# A minibinder against a CarD family transcriptional regulator

The target is a bacterial CarD family transcriptional regulator.

Target sequence: MDFFMLSHTVLFRGLTIDEIKSVLPCLGAKERQYVKGESVWHTGSTVTSFGLVLSGGVLIENDDIWGNKTVLNKIGTGKVFGETYAFASGEALMVNVVAAEECRILFLQVKPLLTVCKKMCGYHNKIIENLIFIFAQKNLHLSRRMFHISSKSIRGRLRSYLSYQATKAGAWEIELPFNRQQLADYLGVDRSALSNEISKMQKEGLIKAEKNRFHIIRTKQFEM

Starting binder sequence: PEKTPEELRDELFEIFASGEFTEEQEARFRELLSMLSKHPREYLIRIFGMLIEEAKERGREIPA

Predicted starting complex, target first:
Amino acid sequence: MDFFMLSHTVLFRGLTIDEIKSVLPCLGAKERQYVKGESVWHTGSTVTSFGLVLSGGVLIENDDIWGNKTVLNKIGTGKVFGETYAFASGEALMVNVVAAEECRILFLQVKPLLTVCKKMCGYHNKIIENLIFIFAQKNLHLSRRMFHISSKSIRGRLRSYLSYQATKAGAWEIELPFNRQQLADYLGVDRSALSNEISKMQKEGLIKAEKNRFHIIRTKQFEM
Amino acid sequence: PEKTPEELRDELFEIFASGEFTEEQEARFRELLSMLSKHPREYLIRIFGMLIEEAKERGREIPA
């Protein structure tokens, strides 16, 4: 177990390595490994644990009745998923959680955080505090996605997303967390149509794109 | 002159409801959580539940 890495996660913020070692057994910590594309959780399941990504990442996905996929988020190393559903006991998952690549996940039980414990350590309070902060950050992320897809055009959606990413990075050259298919699913557009629009924007001198790297060429059109 | 837990909670919810987390709002949100975490764990758990319900009432998918 890489306790140094754990000590730098938002989940364990404010805990020392020794405190993390003490709390993990109390939370019933179990590690599992997944291959790319393997389902971690399915829509309709209920969960009593949440996951911390030790390496790799997972996609949070929604499928319609025809199997069309929407990517809501990608959870990478050091980040958590499922905490909301684990805390909202009895809520069925409205999403699938799928390994985006080979990944290792540490599962932690919520029940020890919810039950009356007379151990008198502040570690449980700190973890709950951190989970609330993580939830607030994710709520912002979902709000940002809704904003990006409010435009009806592919270019409008892509421009909104790229502008936000550039602002967040403080740079005009950015690397997206998505490959092209994942980006298309995130923006809710056809993969081929997205590629065509990117090509058009490059010909127009608005961007340069190479794999998941984008260089935004500063124009008045992009300053919005 | 110290703010009550209810006043801290109300400020926390105002930031959450704004829909924007500037660096200043995130820092304040984290500060408020730190102050609230000095209270019994049940209070934080109740706040978490209330925030989840707020997000659901906005018609958003629950973040996983």

All structures and binding outcomes described here are computational predictions, and none comes from an assay.

## The second and third helices

Round 1 makes p.Phe29Leu and p.Leu33Ile in the binder's second helix and p.Leu51Val in its third, and comes out far behind the starting design in the prediction. Originally, binder Phe29 and Leu33 both cover the target's Ile132 and Phe133, while Leu51 meets target Phe135. The variant cannot be placed reliably on the target. Smaller or β-branched side chains may fit this hydrophobic face poorly, but no single mutation can be blamed.

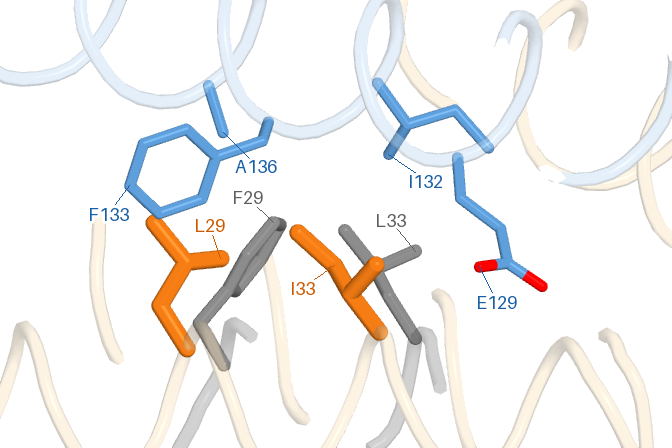
Close-up of p.Leu33Ile and p.Phe29Leu, with old side chains gray, new ones orange, and target Glu129, Ile132, Phe133 and Ala136 blue. Each close-up shows one of several predicted models, with close polar atoms joined by dashes; a bond that most other predictions lack is treated as absent in the text.

Round 2 combines p.Phe48Tyr in the third helix with the loop mutations p.Glu20Arg and p.Arg60Met. It comes out about level in the prediction and is not kept. Like phenylalanine, binder Tyr48 nestles among target Phe87, Leu131, Ile132 and Phe135, suggesting that this pocket accepts either ring. Both loop positions only graze the target, before and after.

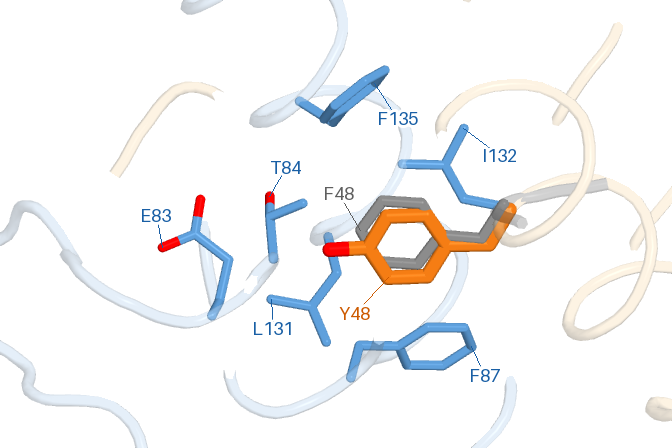
The p.Phe48Tyr mutation among target Thr84, Phe87, Leu131, Ile132 and Phe135.

With p.Glu26Asn and p.Ser34Tyr, both in the second helix, round 3 comes out behind in the prediction. Binder Asn26 preserves the hydrogen bond to target Gln137 and adds contact with Phe133, while position 34 stays peripheral. Binder Leu44 loses touch with target Asn125, but the contacts offer no clear explanation.

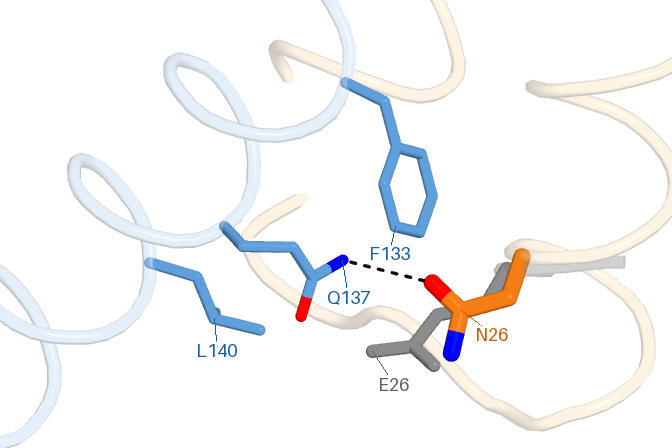
The p.Glu26Asn mutation beside target Phe133, Gln137 and Leu140.

Round 4 introduces p.Ser37Leu, p.Ile45Arg and p.Phe48Leu, and the prediction puts it far behind. No dependable bound arrangement emerges. In the second helix, leucine cannot reproduce the side-chain hydrogen bond from binder Ser37 to target Glu129. In the third, arginine brings charge to where Ile45 lay against target Leu114 and Ile128, and position 48 loses its ring. Any of these could contribute.

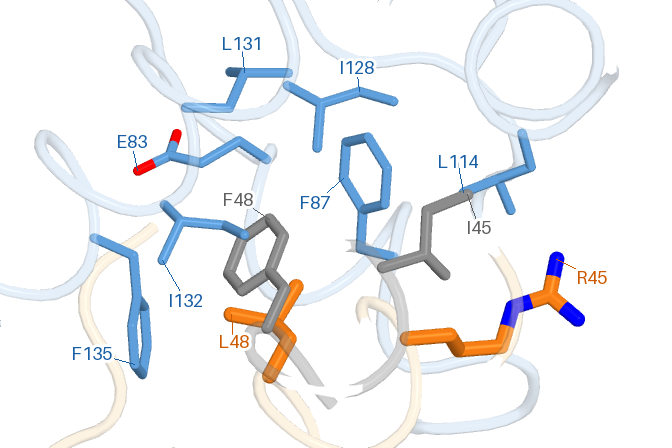
The p.Phe48Leu and p.Ile45Arg mutations with target Phe87, Leu114, Ile128 and Phe135.

In round 5, p.Arg30Val, p.Phe48Asn and p.Lys56His come out far behind in the prediction, again without a reliable placement. Removing binder Arg30 should ease repulsion from target Arg13. Any such benefit is probably outweighed by offering polar asparagine to a hydrophobic pocket and giving up binder Lys56, which forms a salt bridge with target Glu91.

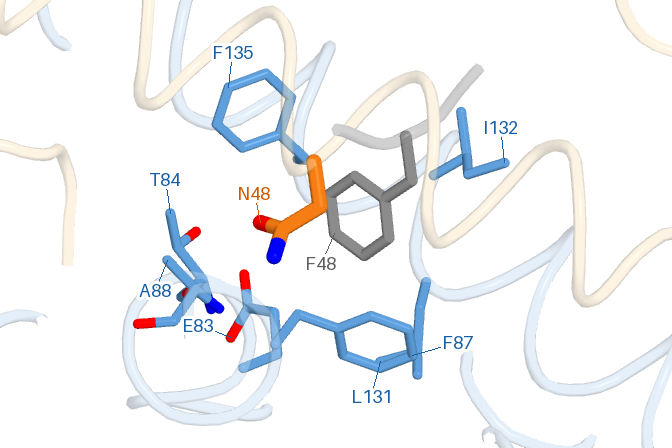
The p.Phe48Asn variant laid onto the earlier design's pose, near target Phe87, Leu131, Ile132 and Phe135.

Round 6 joins p.Phe48Val to the loop mutations p.Glu20Trp and p.His39Thr, and finishes far behind in the prediction. Binder Trp20 reaches target Arg144, and Thr39 retains the backbone hydrogen bond to target Asn125. Binder Val48 still touches target Phe87 and Ile132 but falls short of Leu131 and Phe135, so an underfilled pocket is a plausible cause.

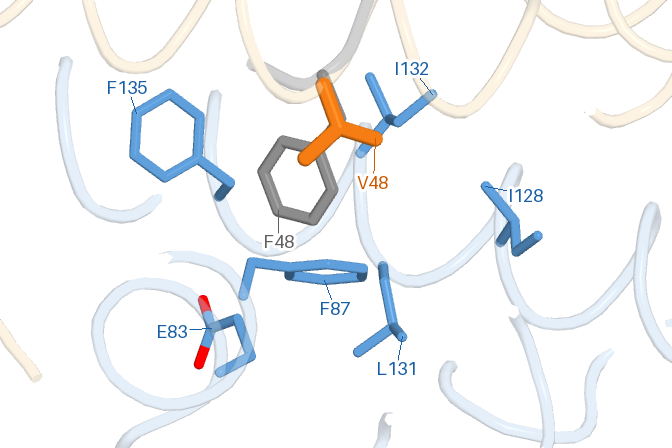
The p.Phe48Val mutation facing target Phe87, Leu131, Ile132 and Phe135.

## The edges of the interface and the binder's tail

Round 7, still built on the starting design, carries p.Phe21Gln and p.Lys56Leu and comes out behind in the prediction. In the loop after the first helix, binder Gln21 keeps contact with target Leu140 but not Ala136. Binder Leu56 cannot pair with target Glu91, and the hydrogen bond from binder Glu26 to target Gln137 also disappears. Both nonpolar and polar losses may matter.

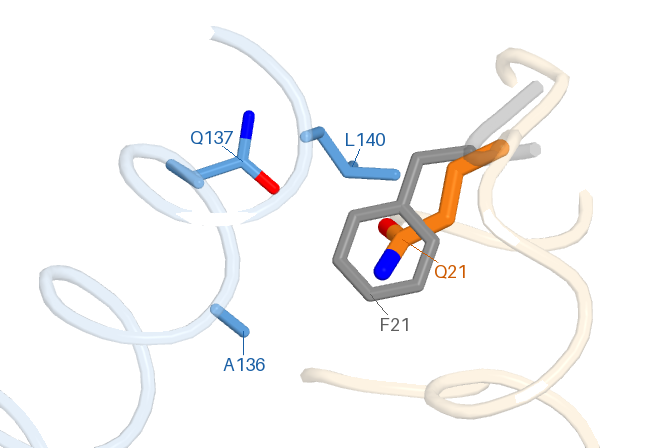
The p.Phe21Gln mutation next to target Ala136, Gln137 and Leu140.

Round 8 makes p.Arg41Lys in the third helix and p.Ala64Val at the C terminus. It comes out ahead in the prediction and becomes the best design so far. Binder Lys41 keeps arginine's hydrogen bonds to target His124 and the Thr115 backbone, and trades the backbone of Pro112 for that of Leu113. Binder Val64 retains alanine's contacts with target Ile60 and Tyr85 and extends to Leu93 and Val95. Better filling of this hydrophobic recess may explain the gain, although neither mutation is tested alone.

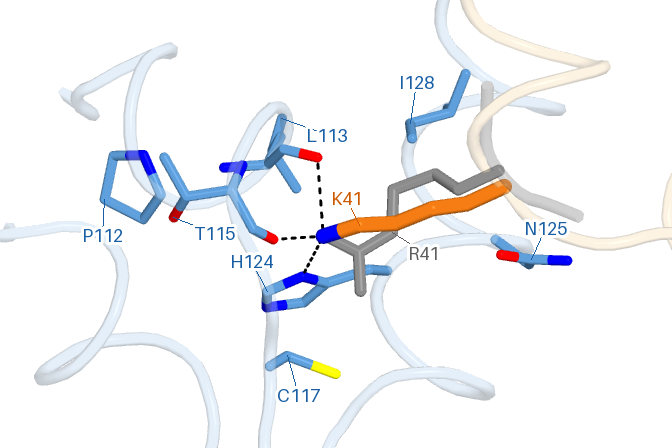
The p.Arg41Lys mutation with target Pro112, Leu113, Thr115 and His124.

Adding p.Leu33Arg, p.Leu44Lys and p.Pro63Glu in round 9 leaves the design far behind in the prediction. Binder Arg33 and Lys44 each form a salt bridge with target Glu129, but both abandon Ile132, and Arg33 approaches the like charge of target Arg13. In the tail, Glu63 gains hydrogen bonds while losing proline's contacts with target Phe135 and Leu142. The new polar pairings apparently fail to repay the lost hydrophobic burial.

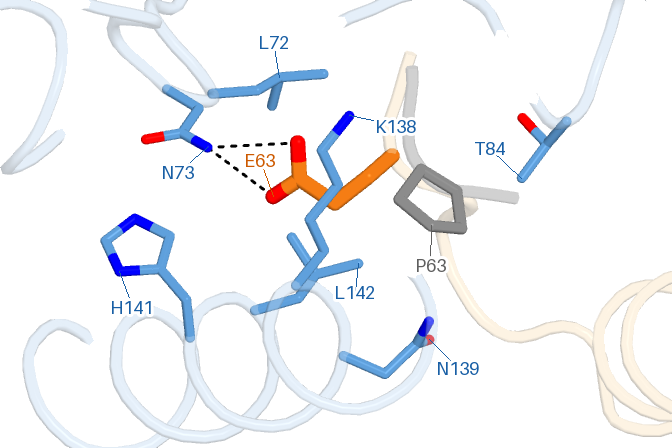
The p.Pro63Glu mutation near target Asn73, Thr84, Lys138 and Leu142.

Round 10 tries p.Leu51Val, p.Ile62Thr and p.Pro63Val, which together come out behind in the prediction. Binder Val51 still meets target Phe135. In the tail, however, Thr62 lets go of target Thr84 and Tyr85, and Val63 of target Lys138 and Leu142. The tail may need isoleucine's nonpolar bulk and proline's rigidity to lie closely along the surface.

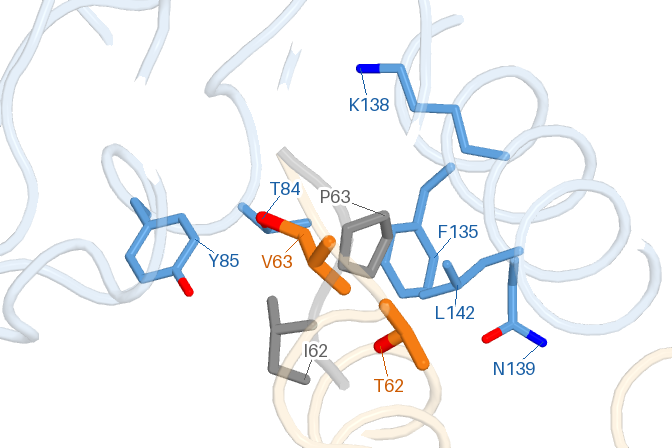
The p.Pro63Val and p.Ile62Thr mutations with target Thr84, Tyr85, Phe135 and Lys138.

For round 11, the mutations are p.Lys41Asp, p.Ile47Ser and p.Val64His, and the variant falls far behind in the prediction. Binder Asp41 bonds to target Asn125 instead of Leu113, Thr115 and His124; a short carboxylate cannot donate hydrogen bonds to backbone carbonyls as lysine can. Binder His64 gains backbone hydrogen bonds but leaves target Tyr85, Leu93 and Val95. Position 47 had little contact to lose, which makes the other sites likelier causes.

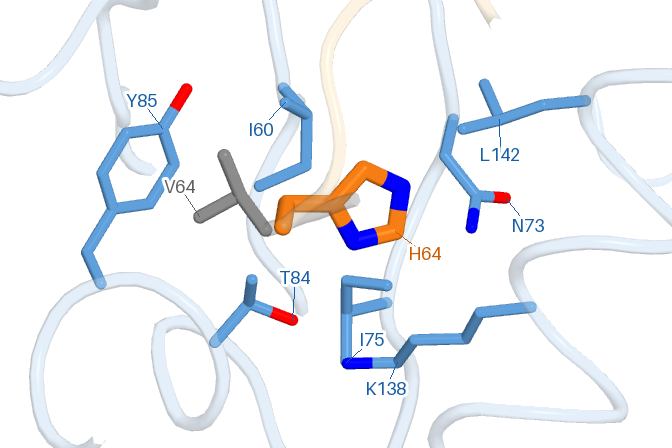
The p.Val64His mutation among target Ile60, Asn73, Thr84, Tyr85 and Lys138.

## The aromatic pocket and its surroundings

Round 12 alters the third helix with p.Ile47Leu, p.Phe48Tyr and p.Lys56Arg. The prediction places it ahead, and it is carried forward as the best design so far. Binder Tyr48 keeps the ring's hydrophobic contacts and now hydrogen bonds to target Thr84. Binder Arg56 maintains the salt bridge to target Glu91, and Leu47 stays marginal. The added hydrogen bond may help, but tyrosine also appeared in the level result of round 2, so the credit belongs to the combination.

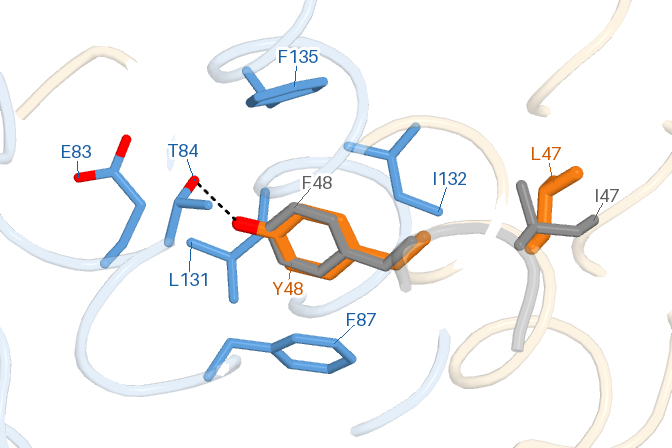
The p.Phe48Tyr and p.Ile47Leu mutations beside target Thr84, Phe87, Ile132 and Phe135.

With p.Ser37His, p.Leu47Phe and p.Pro63Arg, round 13 comes out far behind in the prediction. Binder His37 preserves serine's hydrogen bonding, and Phe47 gains contact with target Ile132. The visible losses lie in the tail: Arg63 leaves target Phe135 and Asn139, and binder Arg60 loses a hydrogen bond to Asn139. Proline may again be needed to shape this segment.

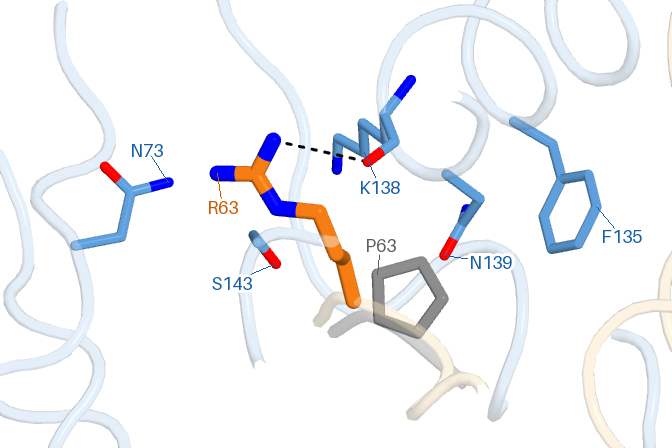
The p.Pro63Arg mutation near target Phe135, Lys138 and Asn139.

Round 14 brings together p.Phe16Arg, p.Phe21Met and p.Ile45Leu, and lands far behind in the prediction. In the first helix, binder Arg16 loses the ring's contact with target Phe135. Binder Met21 holds target Leu140 but releases Phe133 and Gln137, while binder Leu45 exchanges target Phe87 for Ile128. Reduced aromatic coverage is a reasonable explanation, despite a new salt bridge between binder Glu20 and target Arg144.

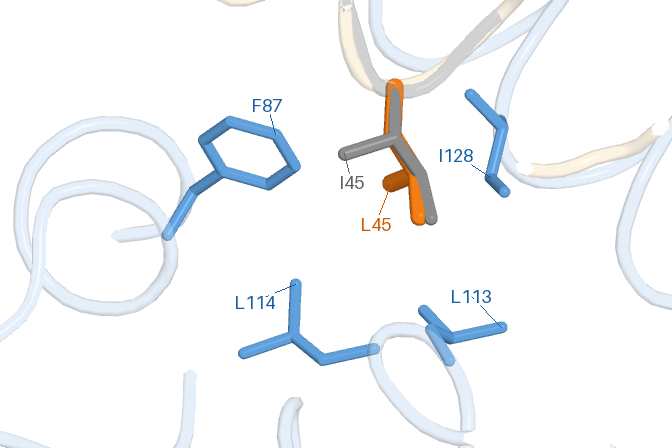
The p.Ile45Leu mutation with target Phe87, Leu113, Leu114 and Ile128.

In round 15, p.Ile45Val, p.Leu51Ile and p.Glu61Ala come out roughly even in the prediction and are not adopted. Binder Val45 keeps target Phe87 and Leu114, Ile51 adds target Ile132, and the Ala61 backbone bonds to target Asn139. Conservative nonpolar changes seem tolerable here. The hydrogen bond from binder Tyr48 to target Thr84 vanishes without a net penalty, which argues against its being essential.

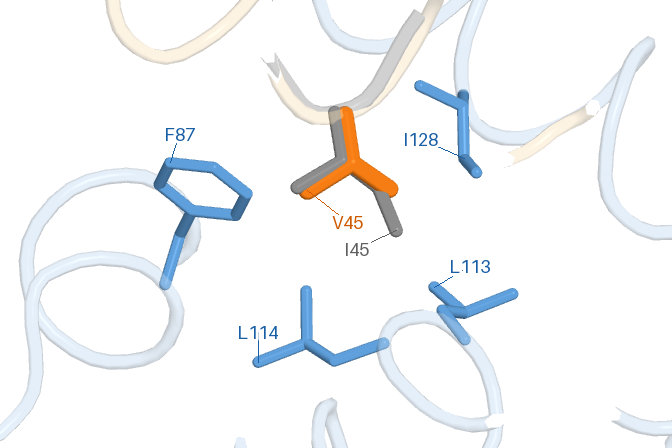
The p.Ile45Val mutation facing target Phe87, Leu113, Leu114 and Ile128.

Round 16 pairs p.Leu44Lys with p.Arg56Gln and comes out far behind in the prediction. Binder Lys44 again forms a salt bridge with target Glu129, while binder Ser37 loses its hydrogen bond to that residue, so the new pairing may merely displace an existing one. Neutral Gln56, meanwhile, gives up the salt bridge to target Glu91.

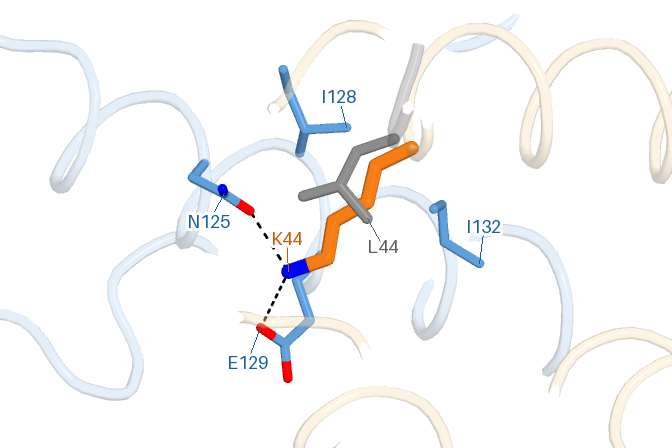
The p.Leu44Lys mutation among target Asn125, Ile128, Glu129 and Ile132.

The mutations of round 17, p.Ser34Thr and p.Ile52Val, come out about level in the prediction, leaving the best design so far unchanged. Binder Thr34 gains a hydrogen bond to target Glu129. In the third helix, the shorter Val52 stays against target Thr84 and Phe135 but no longer reaches Phe87. The effects may be small or may cancel.

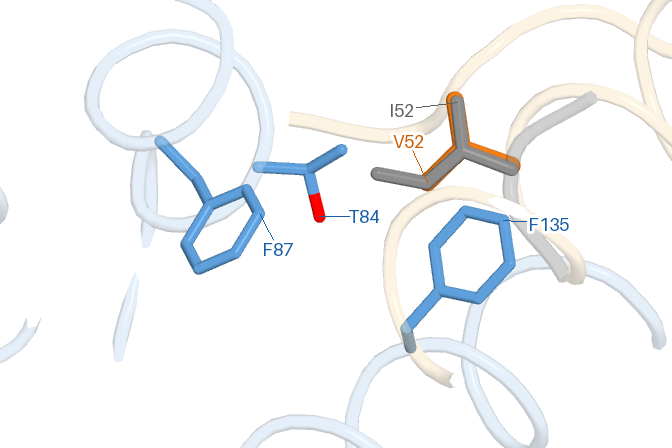
The p.Ile52Val mutation beside target Thr84, Phe87 and Phe135.

Round 18 makes p.Arg30Lys, p.Tyr48Val and p.Leu51Phe, and the prediction leaves it far behind. Binder Lys30 remains close to the positive charge of target Arg13. Binder Val48 loses target Leu131 and Phe135, as in round 6, along with the bond to Thr84. Although binder Phe51 spans target Ile132 and Phe135, a ring one helical turn away seems unable to replace the one in the pocket.

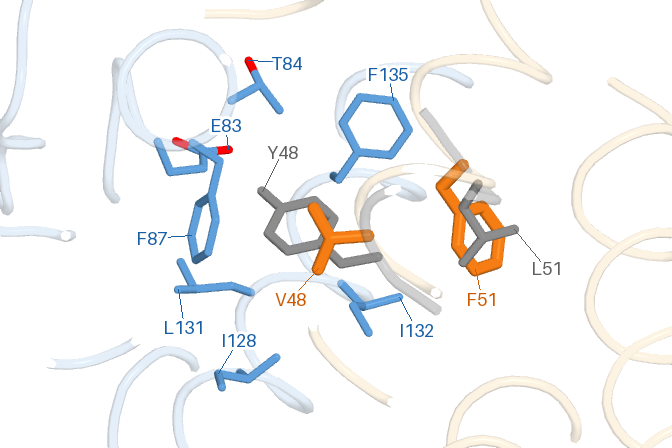
The p.Tyr48Val and p.Leu51Phe mutations with target Thr84, Phe87, Leu131, Ile132 and Phe135.

## The interface as a whole

The best design overall comes from round 12 and carries p.Arg41Lys, p.Ile47Leu, p.Phe48Tyr, p.Lys56Arg and p.Ala64Val. It comes out far ahead of the starting design in the prediction, with a confidently modelled interface.

Final binder sequence: PEKTPEELRDELFEIFASGEFTEEQEARFRELLSMLSKHPKEYLIRLYGMLIEEARERGREIPV

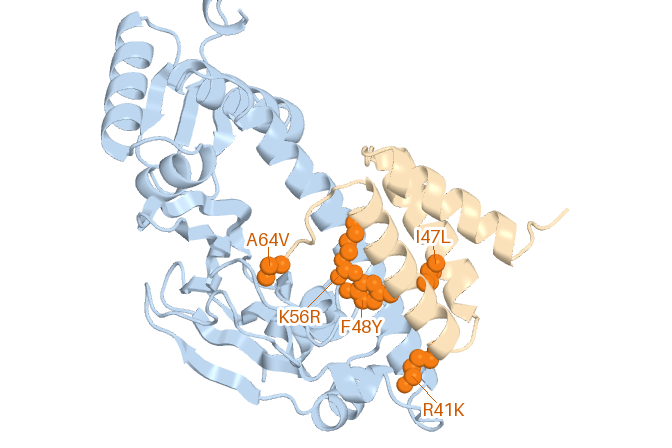
The whole final complex, with the target pale blue, the binder pale orange, and side chains that differ from the start as orange spheres.

Because every round changes several residues, preferences at single positions are inferences. The predictions favor phenylalanine or tyrosine at binder position 48, filling the pocket lined by target Phe87, Leu131, Ile132 and Phe135. Around it, they favor aromatic residues at binder positions 16, 21 and 29 and aliphatic ones at 33, 44, 45, 51 and 52, with some latitude in shape at the last three.

At the edges, the favored binder offers a long, positively charged hydrogen bond donor at 41 to the target backbone near Thr115, and lysine or arginine at 56 to target Glu91. Its tail keeps Ile62 and Pro63 and ends in a compact hydrophobic residue such as valine.

The predictions disfavor smaller, nonaromatic residues at binder position 48, replacement of Pro63, and loss of positive charge at 41 or 56. They also disfavor charged residues at 33, 44 or 45, even where a salt bridge to target Glu129 is gained.